The site on the bacterial DNA mimic protein DMP19 C-terminal domain-containing protein posed a problem of mixed chemistry. Exposed phenylalanine and leucine side chains lay among charged and polar groups, so a binder had to cover greasy surface without stranding polar atoms away from water.

Target sequence: MDAALARTLVEALQAEVNNGGFEQFFFNSAGDRTRETIEALSAIGAHHTASIVRRAAAKFPGGLPPEDHFARQRLLLDRVSPDSDAFSEEDAAFLEHREDLEALVSKYAG

Starting 80-residue minibinder: MLEKVDALSEEILAKIKKIQKENGQITAAEFVDLMEEFDAGVQALVKIDPARAPAILALRDARTYQLHQHVVQKRKENPQ

Structure prediction before any mutation:
């Protein structure tokens, strides 16, 4: 995976989840590229974080959030997280910051 | 141009509040239809000023999430 793309995807994930959790990530444009974001995390060696994102994504029908922004928002609000609390465990796990994503991205970028 | 994004957002908020007043709540389908309406207005601004598209779209995301937070908070205040 291109190093600049990996940095962009990982930084967007961090910005969204650190501010409003996975609900915010899937609600906003960063969620359009959820599959690529998981690929970026795996590419930089962030396997624990990749597993967290996979678990959150798997809560969508079909096992992955739609890439279409409004289709994803509709599923999110209507079915996946109607009470705005579907991702409590994944948010907590992500916010432990067990993996230093900035360091992993920098090492991957060379 | 970013002021125009904020103006569109305020128009959408007014529609949300009207629905909430009339129906007690806004449904996910109604909310997302308004998000599509907001995005259509934002895309028109992107066409006018494509060099600023990243900033315009970032502001769109921020404003739509604020609108969502308003809806979530109103549901907590009036849970039915």

The binder met the site with its second and third helices, mainly around target Phe27, Phe70 and Leu77. All structures here were computed, so every effect on binding is a prediction rather than a measurement. Each round made one substitution in the running best.

## Round 1: position 65

With phenylalanine in place of Tyr65, on the binder's third helix, the modelled interface improved. Either ring rested against target Gln24 and Phe27, so the contacts did not explain the gain. The hydroxyl may have been costly to shield from water without a good partner. Phe65 was carried forward.

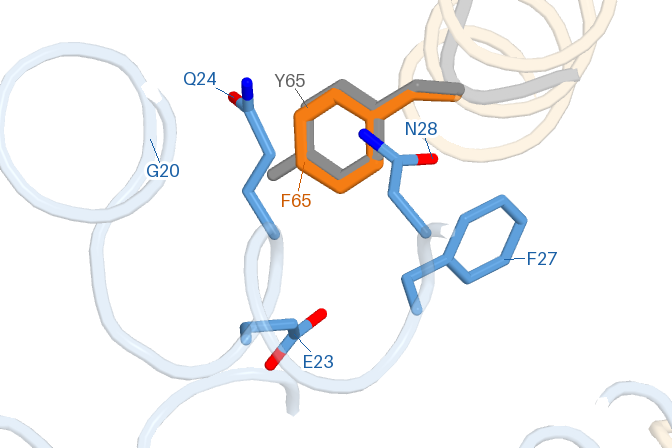
Phenylalanine (orange) in place of Tyr65 (gray), with target residues including Gln24 and Phe27 in blue. These views use one predicted model apiece and draw its polar contacts as dashes; the text counts only contacts that most of the models share.

## Round 2: position 36

Glutamine in place of Glu36, on the second helix, was expected to hurt. The amide still lay against target Phe70 but could not keep the salt bridge to target Arg74. Binder Asp33 also lost its bridge to that arginine, and binder Ala28 left target Asp78. Negative charge here probably helped hold the helix in position.

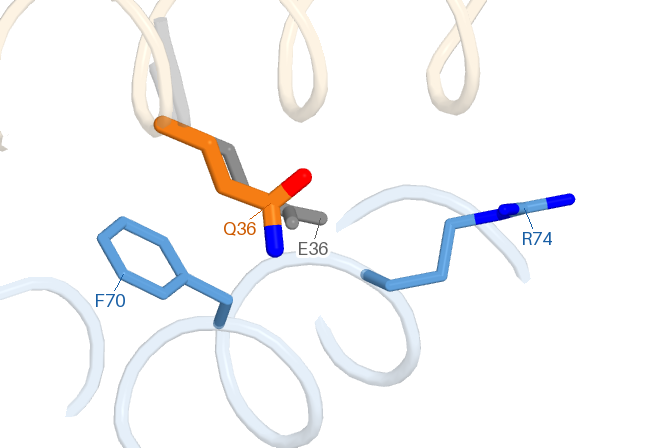
Glutamine in place of Glu36, with target Phe70 and Arg74.

## Round 3: position 39

Serine in place of Asp39 gave a far poorer predicted binder. This second-helix position touched target Phe70 before and after, and the only loss was between binder Ala28 and target Asp78. That hardly explained so large a drop, although aspartate's charge or greater reach may have mattered.

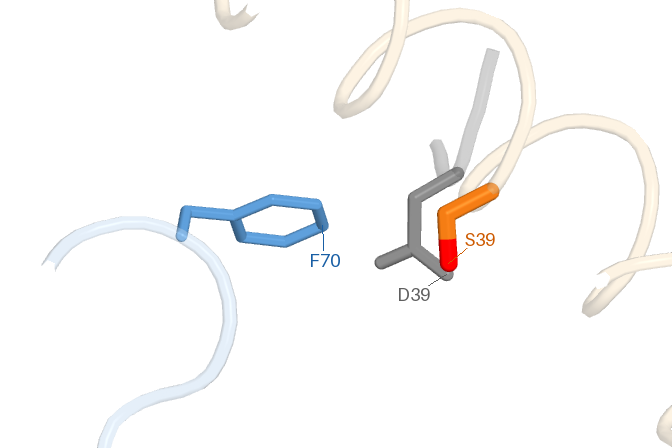
Serine in place of Asp39, beside target Phe70.

## Round 4: position 14

Glycine in place of Ala14 left predicted binding about the same. Neither residue made a lasting target contact from this spot on the first helix. Glycine generally destabilizes helices, but no clear cost appeared, and the running best kept alanine.

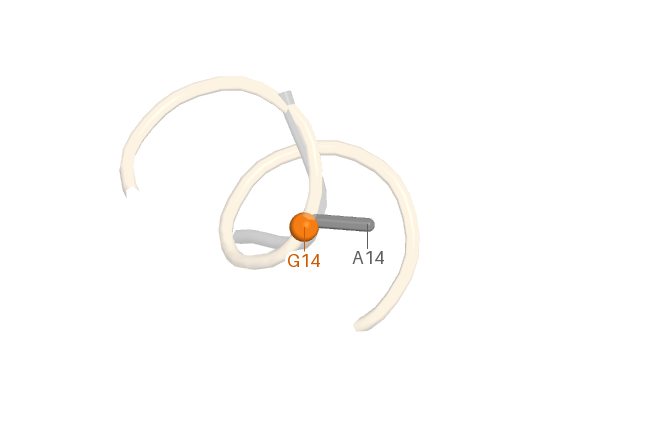
Glycine in place of Ala14, with no target residue near enough to be drawn.

## Round 5: position 61

The calculation disfavored glutamate in place of Asp61, on the third helix. Like aspartate, it touched target Asn28, hydrogen-bonded to target Ser29, including its backbone, and sat near the like charge of target Glu16. However, neighboring binder Arg60 lost its hydrogen bond to Ser29, suggesting that the extra methylene disturbed a closely fitted polar cluster.

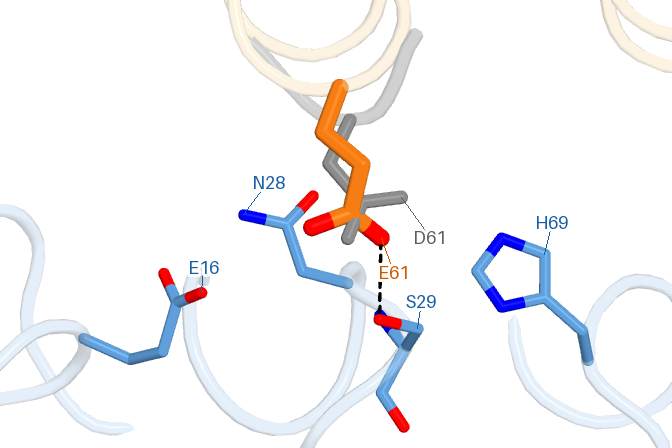
Glutamate in place of Asp61, with target Glu16, Asn28 and Ser29.

## Round 6: position 68

With tyrosine in place of His68, the design was predicted to bind far worse. The larger ring on the third helix kept the hydrogen bond to target Glu23, now also leaning on that residue, and still met target Phe27 and Leu77. Elsewhere, binder Arg75 gained a hydrogen bond to the Leu77 backbone, but binder Asp33 parted from target Arg74 and binder Arg60 from target Ser29. The added bulk may have shifted how the binder sat.

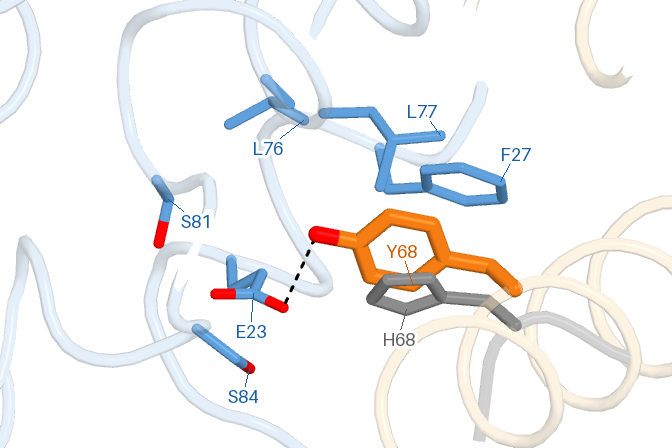
Tyrosine in place of His68, with target Glu23, Phe27, Leu77 and Ser84.

## Round 7: position 68

Glutamine in place of His68 was strongly disfavored by the calculation. It preserved histidine's contacts with target Glu23, Phe27 and Leu77, while binder Val72 reached target Asp83 and binder Arg75 bonded to the Leu77 backbone. As with tyrosine, binder Asp33 and Arg60 lost their partners. A hydrogen bond to Glu23 was evidently not enough, and glutamine's long, flexible side chain perhaps fitted poorly.

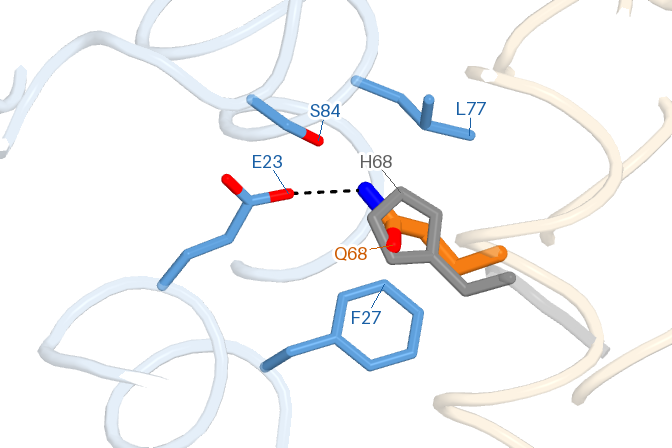
Glutamine in place of His68, with target Glu23, Phe27 and Leu77.

## Round 8: position 33

The modelled interface deteriorated with glutamate in place of Asp33, on the second helix. Despite keeping the charge, glutamate lost the salt bridge to target Arg74 and found no stable alternative. Binder Arg60 also lost its hydrogen bond to target Ser29. The shorter acid appeared better placed to reach the target arginine.

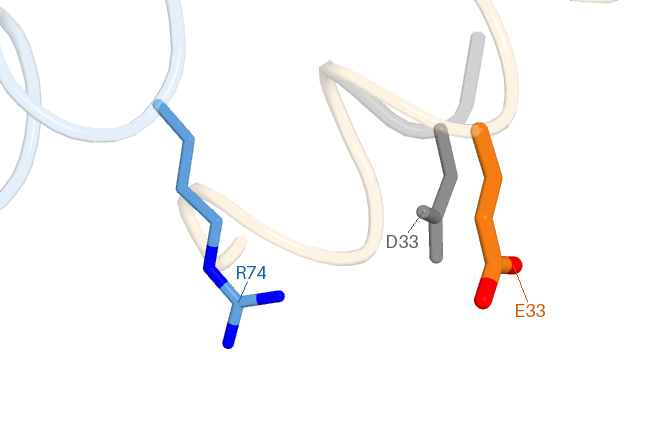
Glutamate in place of Asp33, with target Arg74.

## Round 9: position 75

Leucine in place of Arg75, late in the third helix, was expected to hurt greatly. Arginine had only grazed target Pro82, and leucine made no persistent contact, so the contacts explained little. One possibility was a loss of longer-range attraction between arginine and this acidic target.

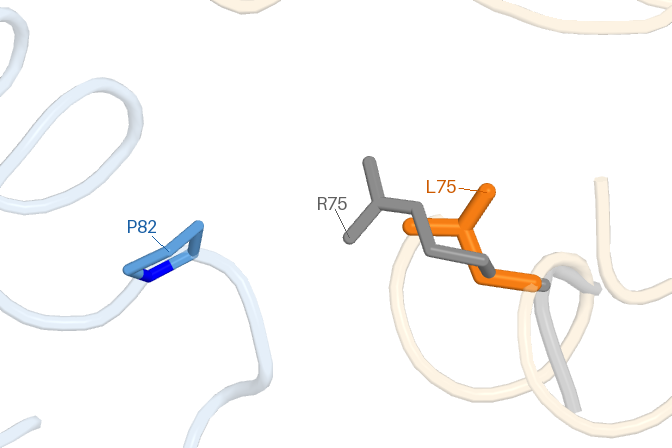
Leucine in place of Arg75, near target Pro82.

## Round 10: position 60

Histidine in place of Arg60 made a poorer predicted binder. The shorter side chain on the third helix gave up the hydrogen bond to target Ser29, probably for lack of reach. Binder Asp33 also lost its salt bridge to target Arg74, and a new hydrogen bond from binder Arg75 to the backbone of target Leu77 did not compensate.

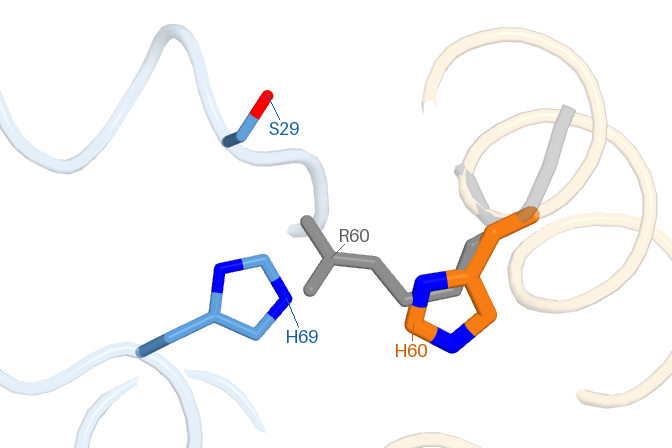
Histidine in place of Arg60, with target Ser29 and His69.

## Round 11: position 64

Glycine in place of Thr64, on the third helix, was favored by the calculation. Threonine had pressed against target Phe27, whereas glycine only brushed it, and binder Met35 now reached the ring from the second helix. Removing the branched side chain plausibly let Phe27 settle between the helices, outweighing glycine's usual cost to helix stability. Gly64 joined Phe65 in the running best.

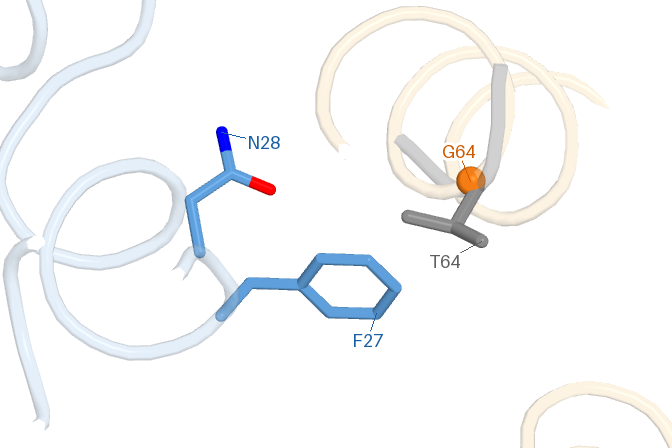
Glycine in place of Thr64, with target Phe27 and Asn28.

## Round 12: position 33

Glutamate in place of Asp33, now alongside binder Gly64, made little difference to predicted binding. The salt bridge to target Arg74 vanished again, as did that from binder Glu36. The contacts did not show why the penalty of round 8 was absent, but the cost of this substitution seemed to depend on the surrounding design. Asp33 stayed.

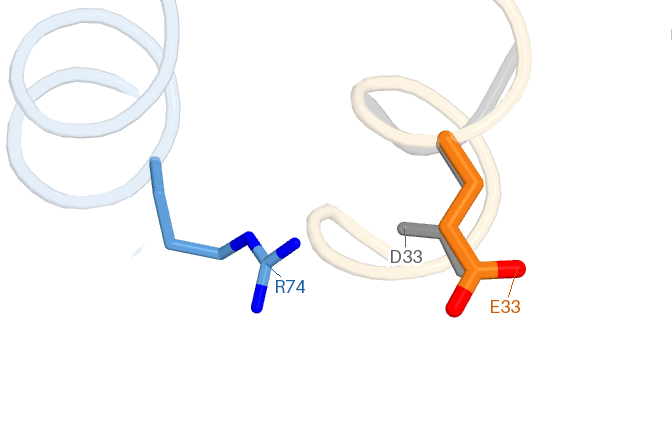
Glutamate in place of Asp33, shown with target Arg74.

## Round 13: position 35

With arginine in place of Met35, the modelled interface deteriorated sharply. Methionine had spanned target Phe27 and Phe70, but arginine met only Phe70. Binder Val32 left target Gln73, and binder Asp33 and Glu36 lost target Arg74, although binder Val71 and Arg75 gained contact with target Leu77. A charged group probably suited this aromatic patch poorly and unsettled the second helix.

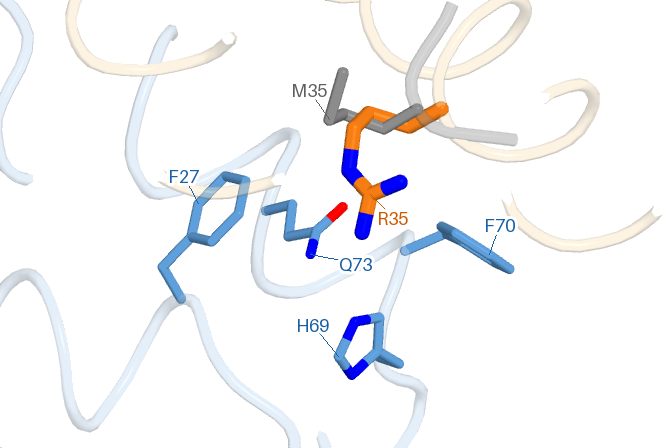
Arginine in place of Met35, with target Phe27, Phe70 and Gln73.

## Round 14: position 65

Glutamate in place of Phe65 produced a much poorer predicted binder. The ring had covered target Glu23, Gln24 and Phe27, while glutamate touched only Gln24. Added packing of binder His68 against Glu23 did not make up for it. The likely costs were lost aromatic contact and a negative charge brought near Glu23.

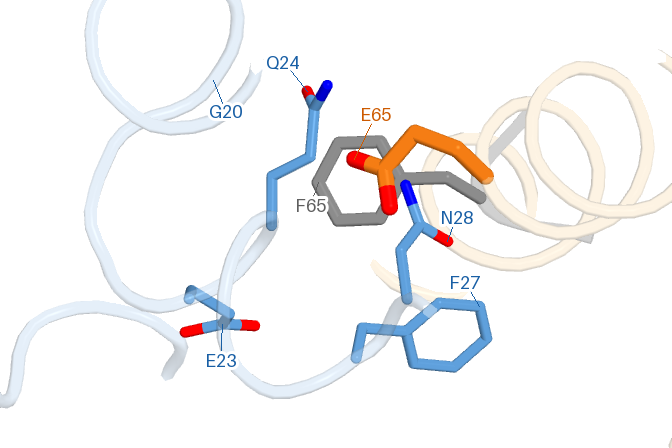
Glutamate in place of Phe65, with target Glu23, Gln24 and Phe27.

## Round 15: position 68

With asparagine in place of His68, the design was predicted to bind about as well. Asparagine stayed against target Phe27 but lost target Leu77 and the hydrogen bond to target Glu23. Since tyrosine and glutamine had kept that bond and fared far worse, compactness seemed to matter more, though those rounds preceded binder Gly64. The running best retained histidine.

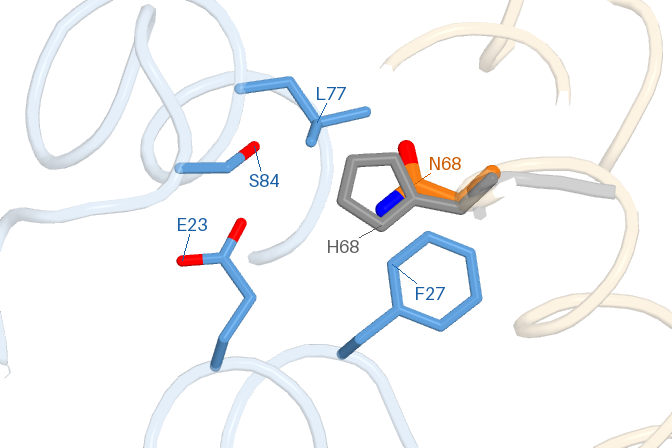
Asparagine in place of His68, with target Glu23, Phe27 and Leu77.

## Round 16: position 61

Alanine in place of Asp61 was expected to hurt. It removed the like charge near target Glu16, but also the hydrogen bonds to target Ser29, and only skimmed target Asn28. Binder Met35 lost target Phe27, and the salt bridges to target Arg74 broke, while the far end of the third helix gained contacts with target Leu77 and Asp83. Aspartate's hydrogen bonding apparently outweighed any repulsion.

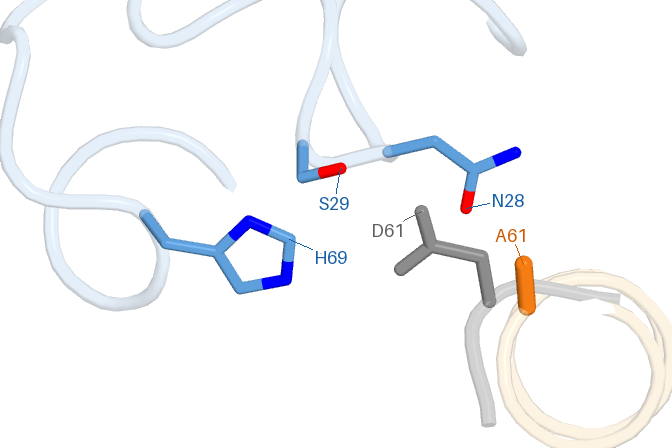
Alanine in place of Asp61, with target Asn28 and Ser29.

## Round 17: position 35

The design with histidine in place of Met35 was predicted to bind worse. Histidine kept contact with target Phe27 and Phe70 and added a hydrogen bond to target Gln73, so the contacts alone did not explain the decline. Taken with the arginine result, this suggested that a flexible, nonpolar side chain fitted best between these rings. Methionine remained.

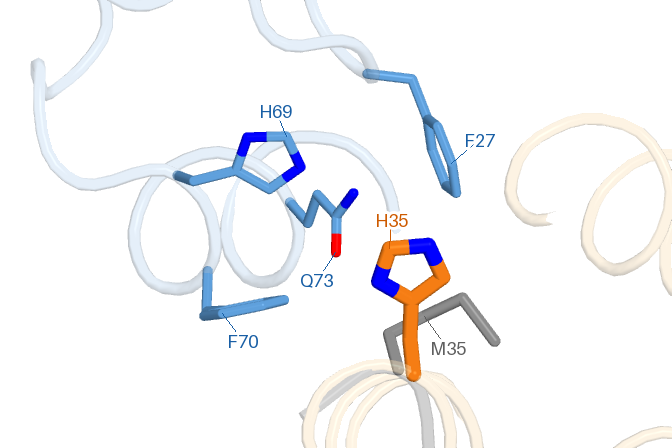
Histidine in place of Met35, with target Phe27, Phe70 and Gln73.

## The resulting design

The best design overall came from round 11, with phenylalanine in place of Tyr65 and glycine in place of Thr64. It was a far better predicted binder than the start, and its interface was modelled with confidence.

Final sequence: MLEKVDALSEEILAKIKKIQKENGQITAAEFVDLMEEFDAGVQALVKIDPARAPAILALRDARGFQLHQHVVQKRKENPQ

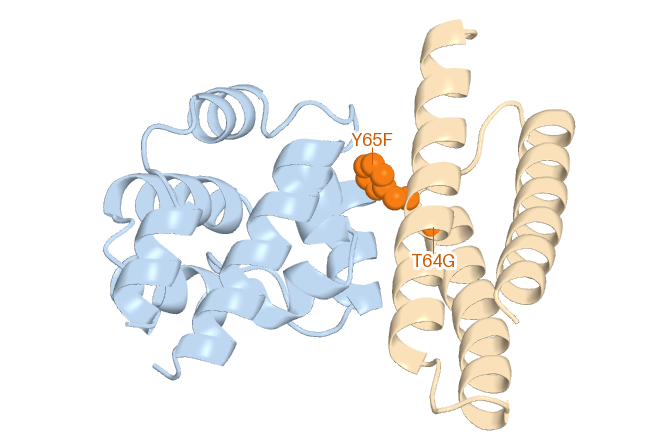
The whole final complex, with the target pale blue, the binder pale orange and the side chains that differ from the start as orange spheres.

## What the target wants

The predictions favored a largely nonpolar, uncrowded seat for target Phe27. On the binder, that meant phenylalanine at 65, glycine at 64 and methionine at 35, which also reached target Phe70. Position 68 suited a compact histidine or asparagine. Binder Ala28, Phe31, Val32 and Val72 added packing but were never varied.

Around this core, the calculation preferred polar side chains of particular length and charge: binder Arg60 and Asp61 at target Ser29, binder Glu36 at target Arg74, and binder Asp39 beside target Phe70. Binder Asp33 also paired with Arg74, though glutamate was tolerated there once Gly64 was present.

The changes to avoid, by these predictions, were arginine or histidine at 35, an acid at 65, longer side chains at 68, and a longer or nonpolar residue at 61. Removing the charge at 36, 39, 60 or 75 was also disfavored, most strongly at 39 and 75, whose modest contacts gave little warning of the cost.